User: The target is the flagellar export chaperone FliS from Domibacillus.

Target sequence: MNRKQAREMYVQNAIATASPVEMASLLLQESIKCMKKAKVSMEGSNRFEQNLHLKRAQQCIMEIVPFLNEKTKEGQSVSIVYRRINAMLVEANVKSDLVLIDEAERMVSSLYQAWQDSRKPQ

Starting nanobody, numbered sequentially like the target: QVQLVETGGGLVQPGGSLKLSCAASGSIFSLPKMGWYRQAPGKQRELVATMNLLGSIKSEDSVKGRFTISRDNAKNTVYLQMNSLKPEDTAVYYCNARDDVTGPTDYWGQGTQVTVSS

The predicted pose of the binder on its target:
Amino acid sequence: MNRKQAREMYVQNAIATASPVEMASLLLQESIKCMKKAKVSMEGSNRFEQNLHLKRAQQCIMEIVPFLNEKTKEGQSVSIVYRRINAMLVEANVKSDLVLIDEAERMVSSLYQAWQDSRKPQ
Amino acid sequence: QVQLVETGGGLVQPGGSLKLSCAASGSIFSLPKMGWYRQAPGKQRELVATMNLLGSIKSEDSVKGRFTISRDNAKNTVYLQMNSLKPEDTAVYYCNARDDVTGPTDYWGQGTQVTVSS
């Protein structure tokens, strides 16, 4: 098992044993890391690595959606944010668009902050 | 740039209801915090209610149980349902959106007048 494989296994195990808030936080952090790697790959014209990192970022984002309470209008509205980010990452990958990745990263960072705030009383 | 447009204000009798809407347009599709502030004549602008991307709400104690904030992220719109209106709710209501992630940037609407009188 190489170092990359060991790291990916550690992250997946942490997600599998986490509370919903911890799970969302870990997935959003991993997505941000993958978006940063994708930007580096895109700047270096490495389309293979660009695609790998953006697909991993998308996977992390979309793994959160099943845990949202979509029986309510509020939960449906929240899930739209994740789906919108996924669509932005798809478009960014197709067009090799750094600006779209920056916008997606900004939205993910906003979600991450919102999850952190939910850990605090009130 | 981001523009916020409020609608739904007006004149209403005590005990009546109004629903305010604020639609965001521009280059941002999901703003981290959206909400409502109000300013009565001669008073400071005060928080009414805000909601983050996850639906977590902060609201001023005097409006709890009477005002309900909601968002529709598909439309980039935040709403304020105001019930059991009182004369002291008379104010200009401002939509606010705040982006604390990339820098401290507040976006404000131009305001909509709500007047509660017999």

All structures and binding effects here come from computer predictions rather than measurements.

The first variant is N52E, in the binder's CDR2, where Asn52 has no reliably predicted contacts. What happens?

Model: It is disfavored by the calculation. Neither version can be placed confidently on the target, so contacts offer no explanation. The starting design remains the baseline.

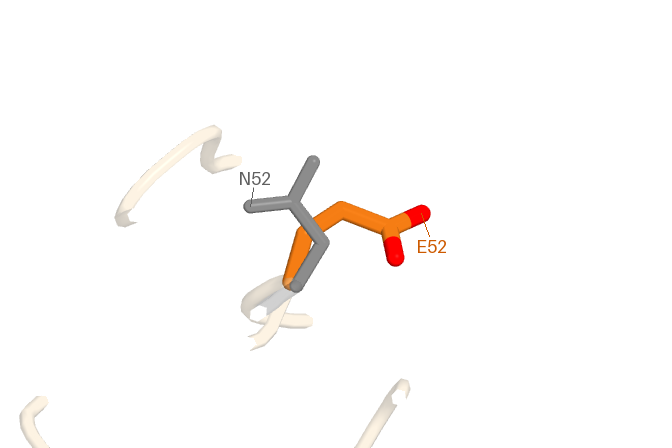
N52E, with no target residue near enough to draw; close-ups show old side chains in gray, new ones in orange and target residues in blue. Dashes in these pictures mark polar contacts in a single prediction; only those that persist from model to model count as bonds in the text.

User: What about F29H and L31I in CDR1, with T105I in CDR3? These positions have no known partners either.

Model: Predicted affinity is essentially unchanged. The binding mode is still uncertain, and none of these replacements is kept.

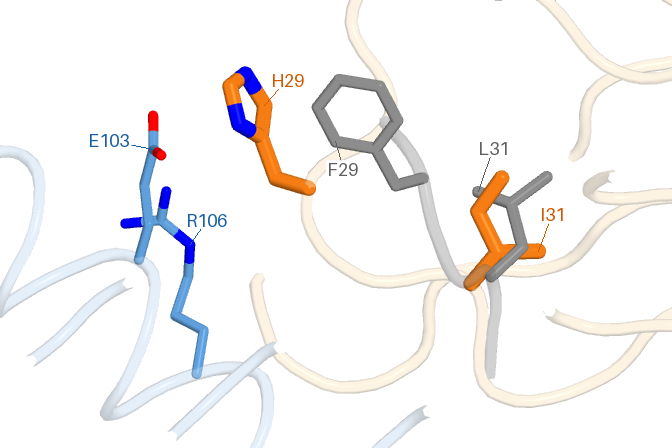
F29H and L31I with target Glu103 and Arg106.

User: And P32N, L54T and T102D, one in each CDR, again with no established contacts?

Model: This variant is strongly favored by the calculation and becomes the baseline. A defined interface appears along a target helix. Binder Asn32 rests against target Ala114, while binder Thr54 meets target Ala114 and Trp115 and hydrogen-bonds to Ser118. Binder Asp102 forms a salt bridge with target Arg106. These polar groups may fix the nanobody's orientation, though no single replacement can take the credit.

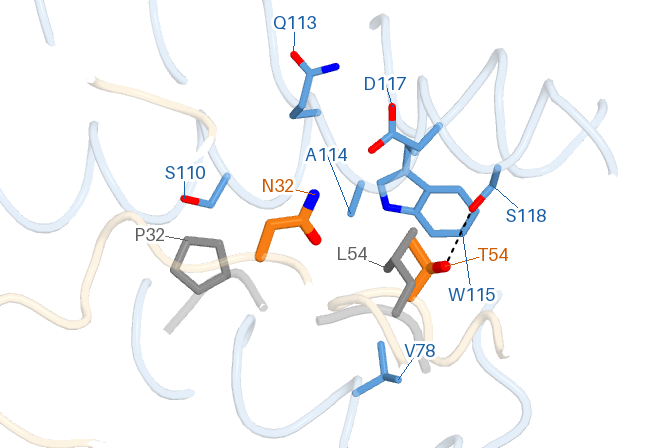
L54T and P32N with target residues including Ala114, Trp115 and Ser118.

User: Next come F29I, T54R and D102G. Binder Phe29 lies against target Met88, Glu103 and Met107, with a backbone hydrogen bond to Ser110. Thr54 and Asp102 make the contacts just described.

Model: Together they are expected to reduce affinity sharply, and the defined pose is lost. Glycine cannot make the salt bridge, and arginine may be too large for threonine's place. The baseline stands.

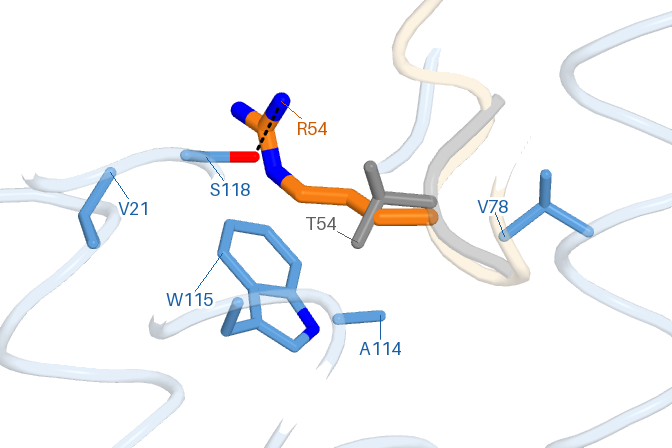
T54R with target Val78, Ala114, Trp115 and Ser118.

User: How about L53I, G55D and V101A? Binder Leu53 contacts target Ser110 and Leu111, binder Gly55 grazes target Val78, and binder Val101 covers target Ser109 and Ser110.

Model: The calculation strongly disfavors them and finds no dependable pose. Isoleucine branches closer to the backbone, alanine offers less surface, and aspartate adds charge near a hydrophobic residue. Any of these could spoil the fit.

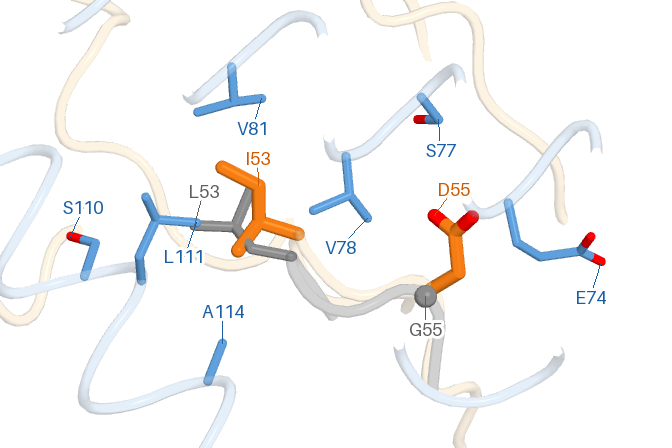
L53I and G55D with target residues including Val78, Ser110 and Leu111.

User: What does S56L do in CDR2? Binder Ser56 only brushes target Ser118.

Model: It is expected to enhance affinity and joins the baseline. Binder Leu56 lies against target Asp117, and binder Asn52 gains a hydrogen bond to that aspartate, while the bond from binder Thr54 to target Ser118 disappears. The larger side chain probably adds contact surface and settles the loop around Asp117.

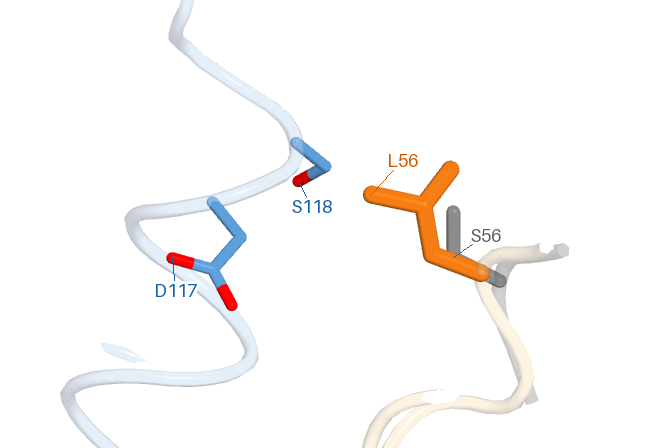
S56L with target Asp117 and Ser118.

User: Consider L31Y, L53K and D100N. Binder Leu31 lightly touches target Ser110, and binder Leu53 meets target Ser110 and Leu111. In CDR3, Asp100 contacts target Gln113 and sits near the like charge of Asp117.

Model: A large drop in affinity is expected, with no trustworthy pose, so they are discarded. Any relief from neutralizing Asp100 may be outweighed by putting lysine's charge against a leucine, or by tyrosine's bulk.

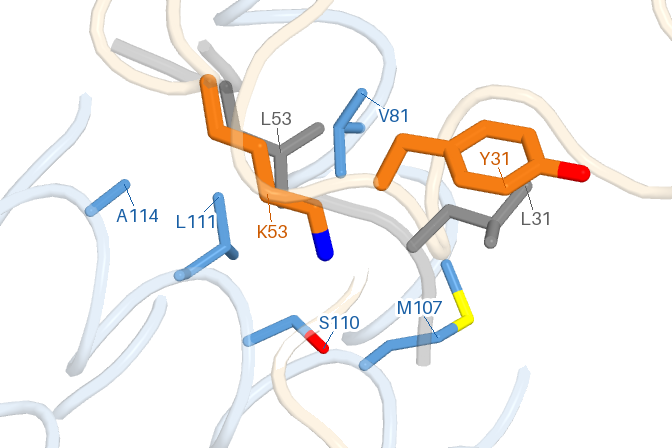
L53K and L31Y with target residues including Met107, Ser110 and Leu111.

User: And F29H, S30G and T105I? Binder Phe29 touches target Met88, Glu103 and Met107, and both it and Ser30 make backbone hydrogen bonds to target Ser110. Binder Thr105 has no steady partner.

Model: The calculation favors this variant, which becomes the baseline. Binder His29 gives up target Met88 but stays against Met107, adding a hydrogen bond to Glu103 and a backbone-to-backbone bond with Met107. Both bonds to Ser110 persist, and binder Asp100 is no longer close to target Asp117. Binder Ile105 makes no lasting contact.

Histidine plausibly suits this partly polar site because its ring can both pack and hydrogen-bond. Its role is not isolated, though: F29H and T105I brought no gain earlier, alongside L31I in a design without a defined pose.

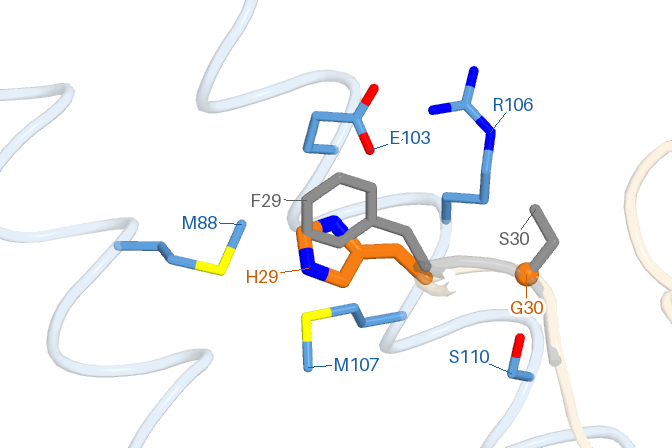
F29H and S30G with target Met88, Glu103, Arg106, Met107 and Ser110.

User: What about G30D, N52L and D102P? Binder Gly30 bonds through its backbone to target Ser110. Binder Asn52 rests against target Ala114 and hydrogen-bonds to its backbone and to Asp117. Binder Asp102 pairs with target Arg106.

Model: They are heavily disfavored by the calculation, and the pose becomes uncertain. Leucine resembles asparagine in size but lacks its hydrogen-bonding amide, and proline cannot form the salt bridge. Both losses may contribute.

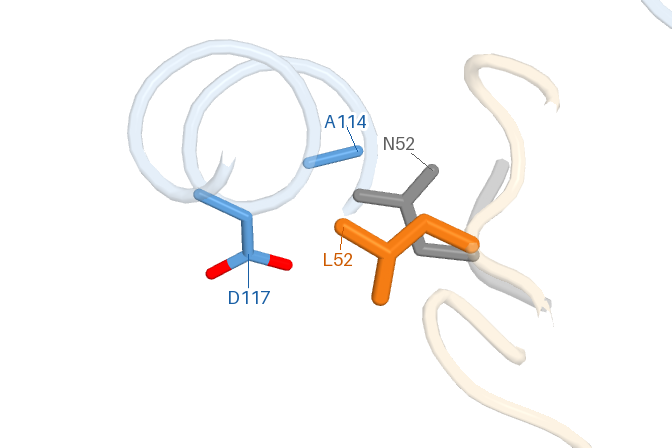
N52L overlaid on the baseline pose, with target Ala114 and Asp117.

User: What if D102M alone replaces the binder aspartate paired with target Arg106?

Model: That is expected to reduce affinity greatly. The nanobody adopts a different pose, with Met102 against target Pro20, Val21, Phe67 and Trp115. This hydrophobic patch evidently does not compensate, suggesting that the aspartate helps hold the preferred orientation. Asp102 stays.

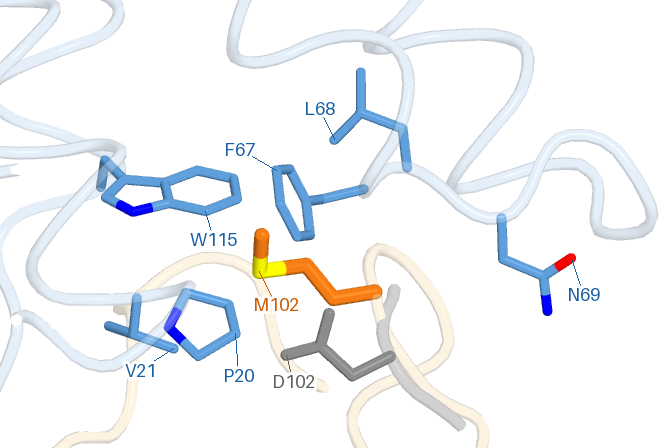
D102M in the variant's pose, with target residues including Pro20, Val21, Phe67 and Trp115.

User: How do L31F, T54S and D100N fare? Binder Leu31 skims target Ser110, binder Thr54 contacts target Ala114 and Trp115, and binder Asp100 meets target Gln113.

Model: The calculation strongly disfavors the set and cannot settle on a pose. Serine lacks threonine's methyl group, which may matter for packing, but the other replacements could equally be responsible.

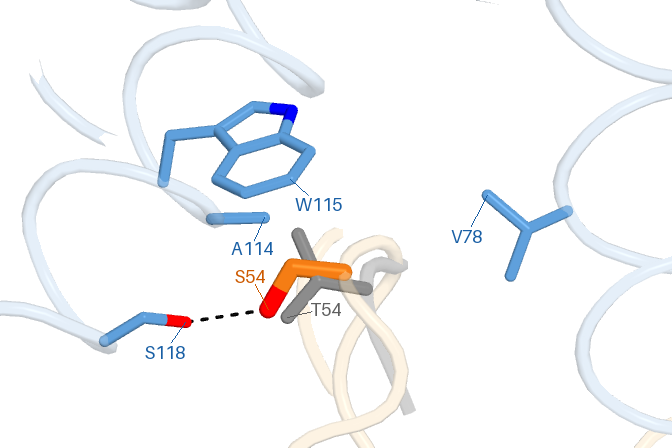
T54S with target Val78, Ala114, Trp115 and Ser118.

User: Take G30P, L53I and G55S. Binder Gly30 has its backbone bond to target Ser110, binder Leu53 contacts target Ser110 and Leu111, and binder Gly55 just reaches target Val78.

Model: Affinity is expected to fall steeply, and no reliable arrangement emerges. Proline stiffens the backbone and has no amide hydrogen to donate, which could disturb CDR1. L53I also recurs, again with other replacements that obscure its effect.

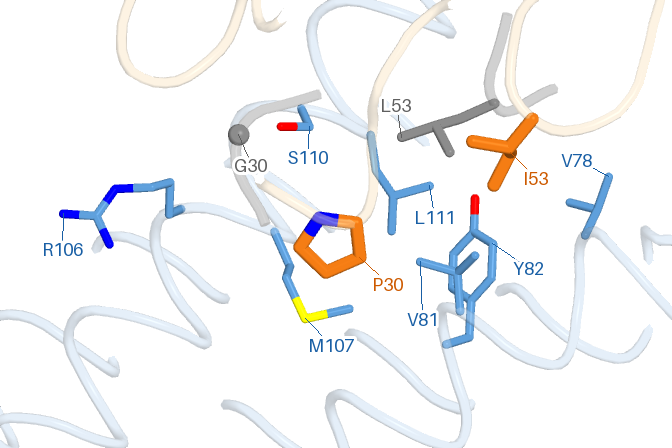
L53I and G30P overlaid on the baseline pose, with target residues including Val81, Ser110 and Leu111.

User: And L31I, N52F and D100N? Binder Leu31 brushes target Ser110, binder Asn52 hydrogen-bonds to target Ala114 and Asp117, and binder Asp100 touches target Gln113.

Model: This combination is also strongly disfavored by the calculation, leaving the binding mode unresolved. A phenyl ring cannot reproduce asparagine's hydrogen bonds and may crowd the helix, although D100N remains another suspect.

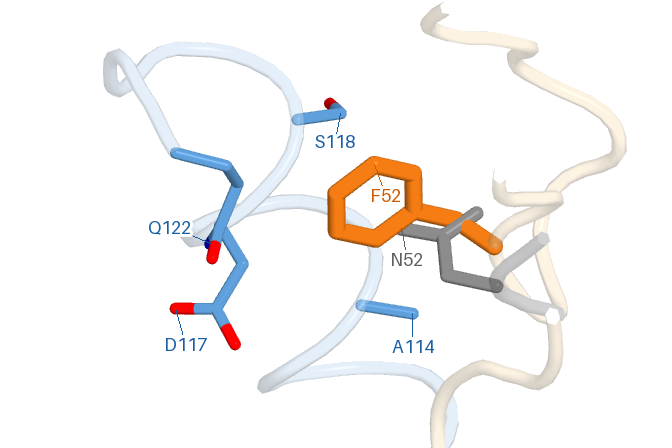
N52F with target Ala114, Asp117, Ser118 and Gln122.

User: What about K58T in CDR2? Binder Lys58 makes marginal contact with Gln122, at the end of the target chain.

Model: The calculation is about neutral on it, so the baseline keeps lysine. Thr58 has no steady target contact, which suggests that this peripheral interaction contributes little.

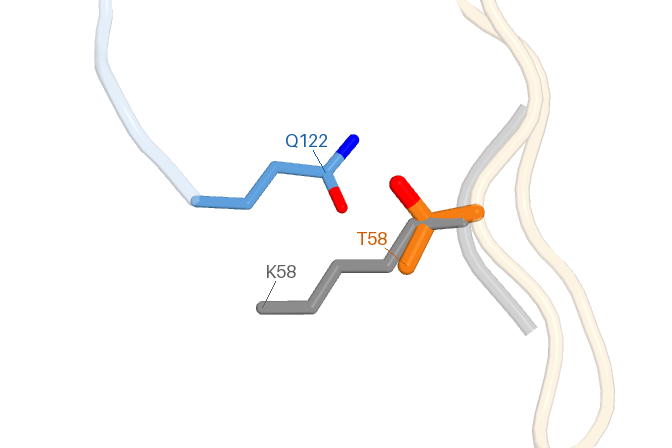
K58T with target Gln122.

User: Suppose we take N32Q, L53V and D102E. Binder Asn32 touches target Ala114 and hydrogen-bonds to Asp117, binder Leu53 meets target Ser110 and Leu111, and binder Asp102 pairs with target Arg106.

Model: They are expected to reduce affinity substantially, and the pose is no longer clear. Each preserves the chemistry but changes the reach: glutamine and glutamate are longer, and valine is shorter. Side-chain length probably matters at one or more of these sites.

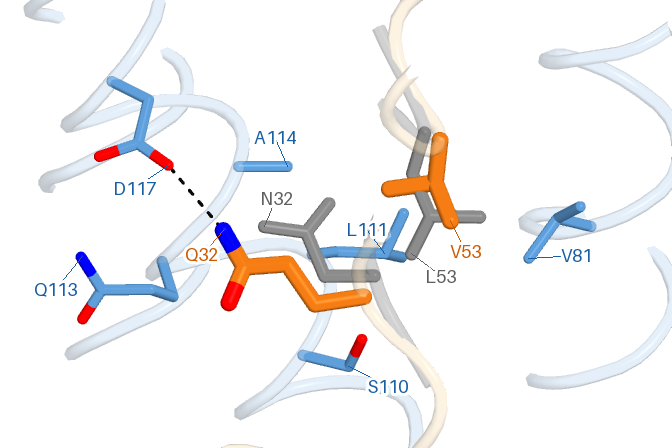
L53V and N32Q with target residues including Ser110, Leu111, Ala114 and Asp117.

User: How about L31A, L53M and D100E? Binder Leu31 grazes target Ser110, binder Leu53 sits against target Ser110 and Leu111, and binder Asp100 contacts target Gln113.

Model: Again the variant is heavily disfavored by the calculation and cannot be placed with confidence. Methionine is hydrophobic but unbranched, so leucine's shape may matter, though the accompanying replacements prevent a firm conclusion.

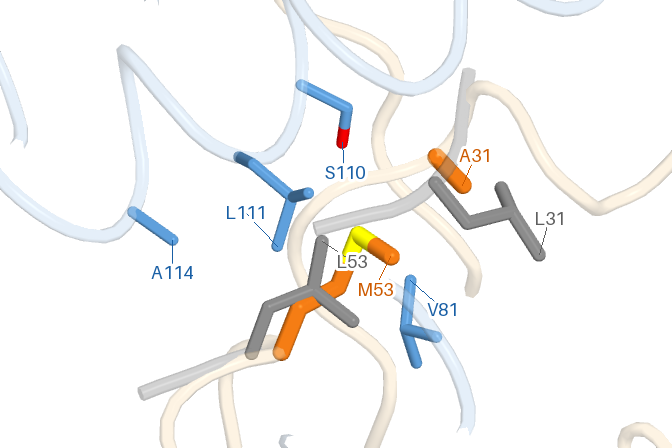
L53M and L31A with target Val81, Ser110, Leu111 and Ala114.

User: What do G30A, N52T and T54N do? Binder Gly30 bonds to target Ser110, binder Asn52 bonds to target Ala114 and Asp117, and binder Thr54 lies against target Ala114 and Trp115.

Model: A large reduction in affinity is expected, although a pose survives. Binder Ala30 keeps the backbone bond, but Thr52 only skims target Ala114 and Asp117, without hydrogen bonds. Binder Asn54 retains target Ala114 and bonds to Ser118, but loses Trp115. The lost CDR2 contacts are the likeliest cause.

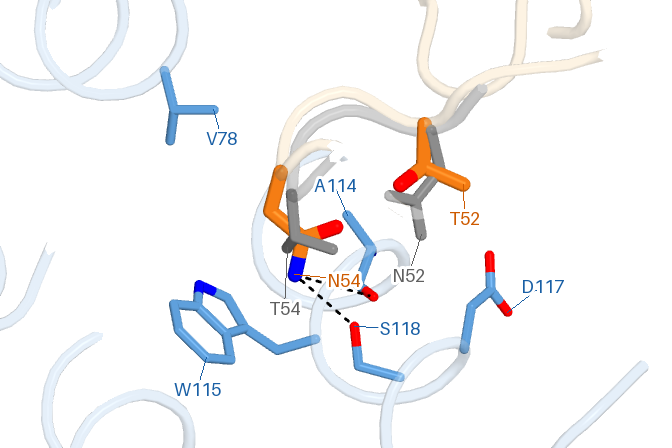
T54N and N52T with target residues including Ala114, Trp115, Asp117 and Ser118.

User: And N52G, G55D and K58P, all in CDR2? Binder Asn52 bonds to target Ala114 and Asp117, while binder Gly55 and Lys58 lightly touch target Val78 and Gln122, respectively.

Model: The calculation strongly disfavors these and yields no convincing pose. Glycine removes the hydrogen-bonding amide, and proline or the added charge may further unsettle the loop.

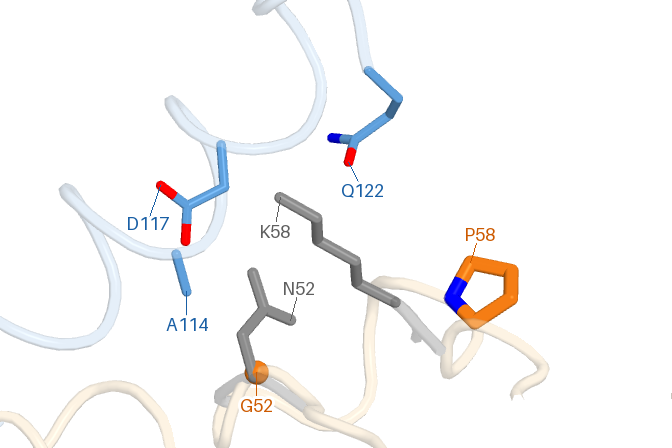
N52G and K58P overlaid on the baseline pose, with target Ala114, Asp117 and Gln122.

User: What happens with L31I, G55R and D102R? Binder Leu31 and Gly55 brush target Ser110 and Val78, respectively, and binder Asp102 forms its salt bridge with target Arg106.

Model: They are expected to reduce affinity and are not kept. Binder Ile31 still grazes target Ser110, and binder Arg55 reaches target Glu74 and Val78. Binder Arg102 lies against target Arg106, bringing like charges together. Repulsion probably costs affinity, while the new Arg55 contacts may help preserve a pose.

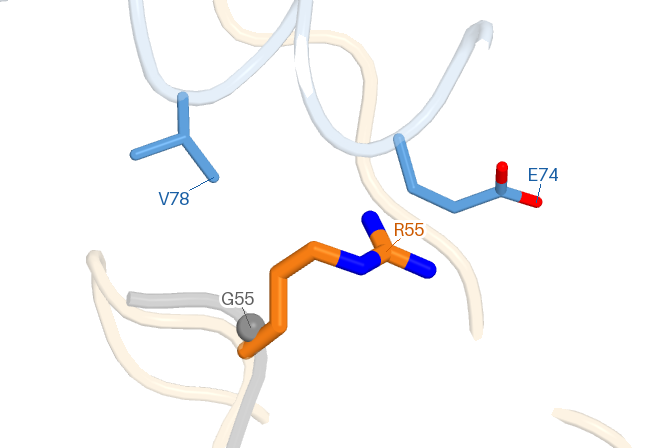
G55R with target Glu74 and Val78.

User: Which design is best overall, and what does this target want?

Model: The best carries F29H, S30G, P32N, L54T, S56L, T102D and T105I. It has a confidently modelled interface and is strongly favored over the start.

Its sequence is: QVQLVETGGGLVQPGGSLKLSCAASGSIHGLNKMGWYRQAPGKQRELVATMNLTGLIKSEDSVKGRFTISRDNAKNTVYLQMNSLKPEDTAVYYCNARDDVDGPIDYWGQGTQVTVSS

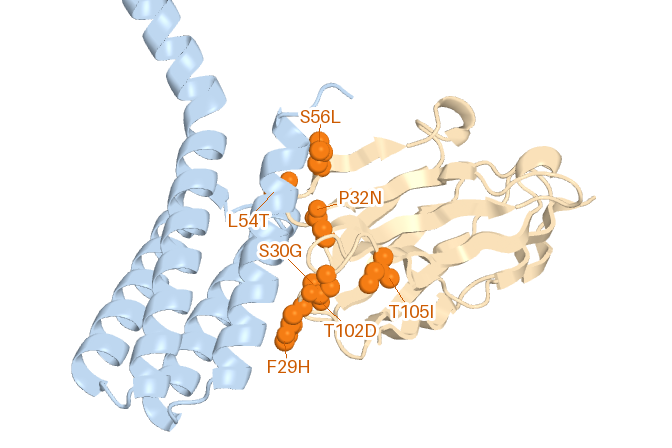
The final complex, with the target pale blue, the binder pale orange and the changed side chains as orange spheres.

The predictions favor a binder that follows the target helix from Glu103 to Asp117. Toward one end, they favor a short acidic side chain at binder position 102 facing target Arg106, and histidine at 29 beside target Glu103 and Met107. The backbone of binder residues 29 and 30 bonds to target Ser110.

In the middle, the preferred design places hydrophobic Leu53 against target Ser110 and Leu111, Val101 against target Arg106, Ser109 and Ser110, and Asp100 beside target Gln113. Further along, it uses the short amides of Asn32 and Asn52 at target Ala114 and Asp117, compact Thr54 against target Trp115, and Leu56 against target Asp117. The binder's framework residues Arg71, Asn73 and Ala74 add contacts along a second target helix, from Ser77 to Arg84, though none is varied here.

The predictions argue against losing the negative charge at binder position 102 or the amide at 52, and against reshaping residues 53 and 54, while position 58 tolerates threonine. The clearest evidence concerns positions 56 and 102, each changed alone within a defined interface; most other preferences are inferred from combined replacements.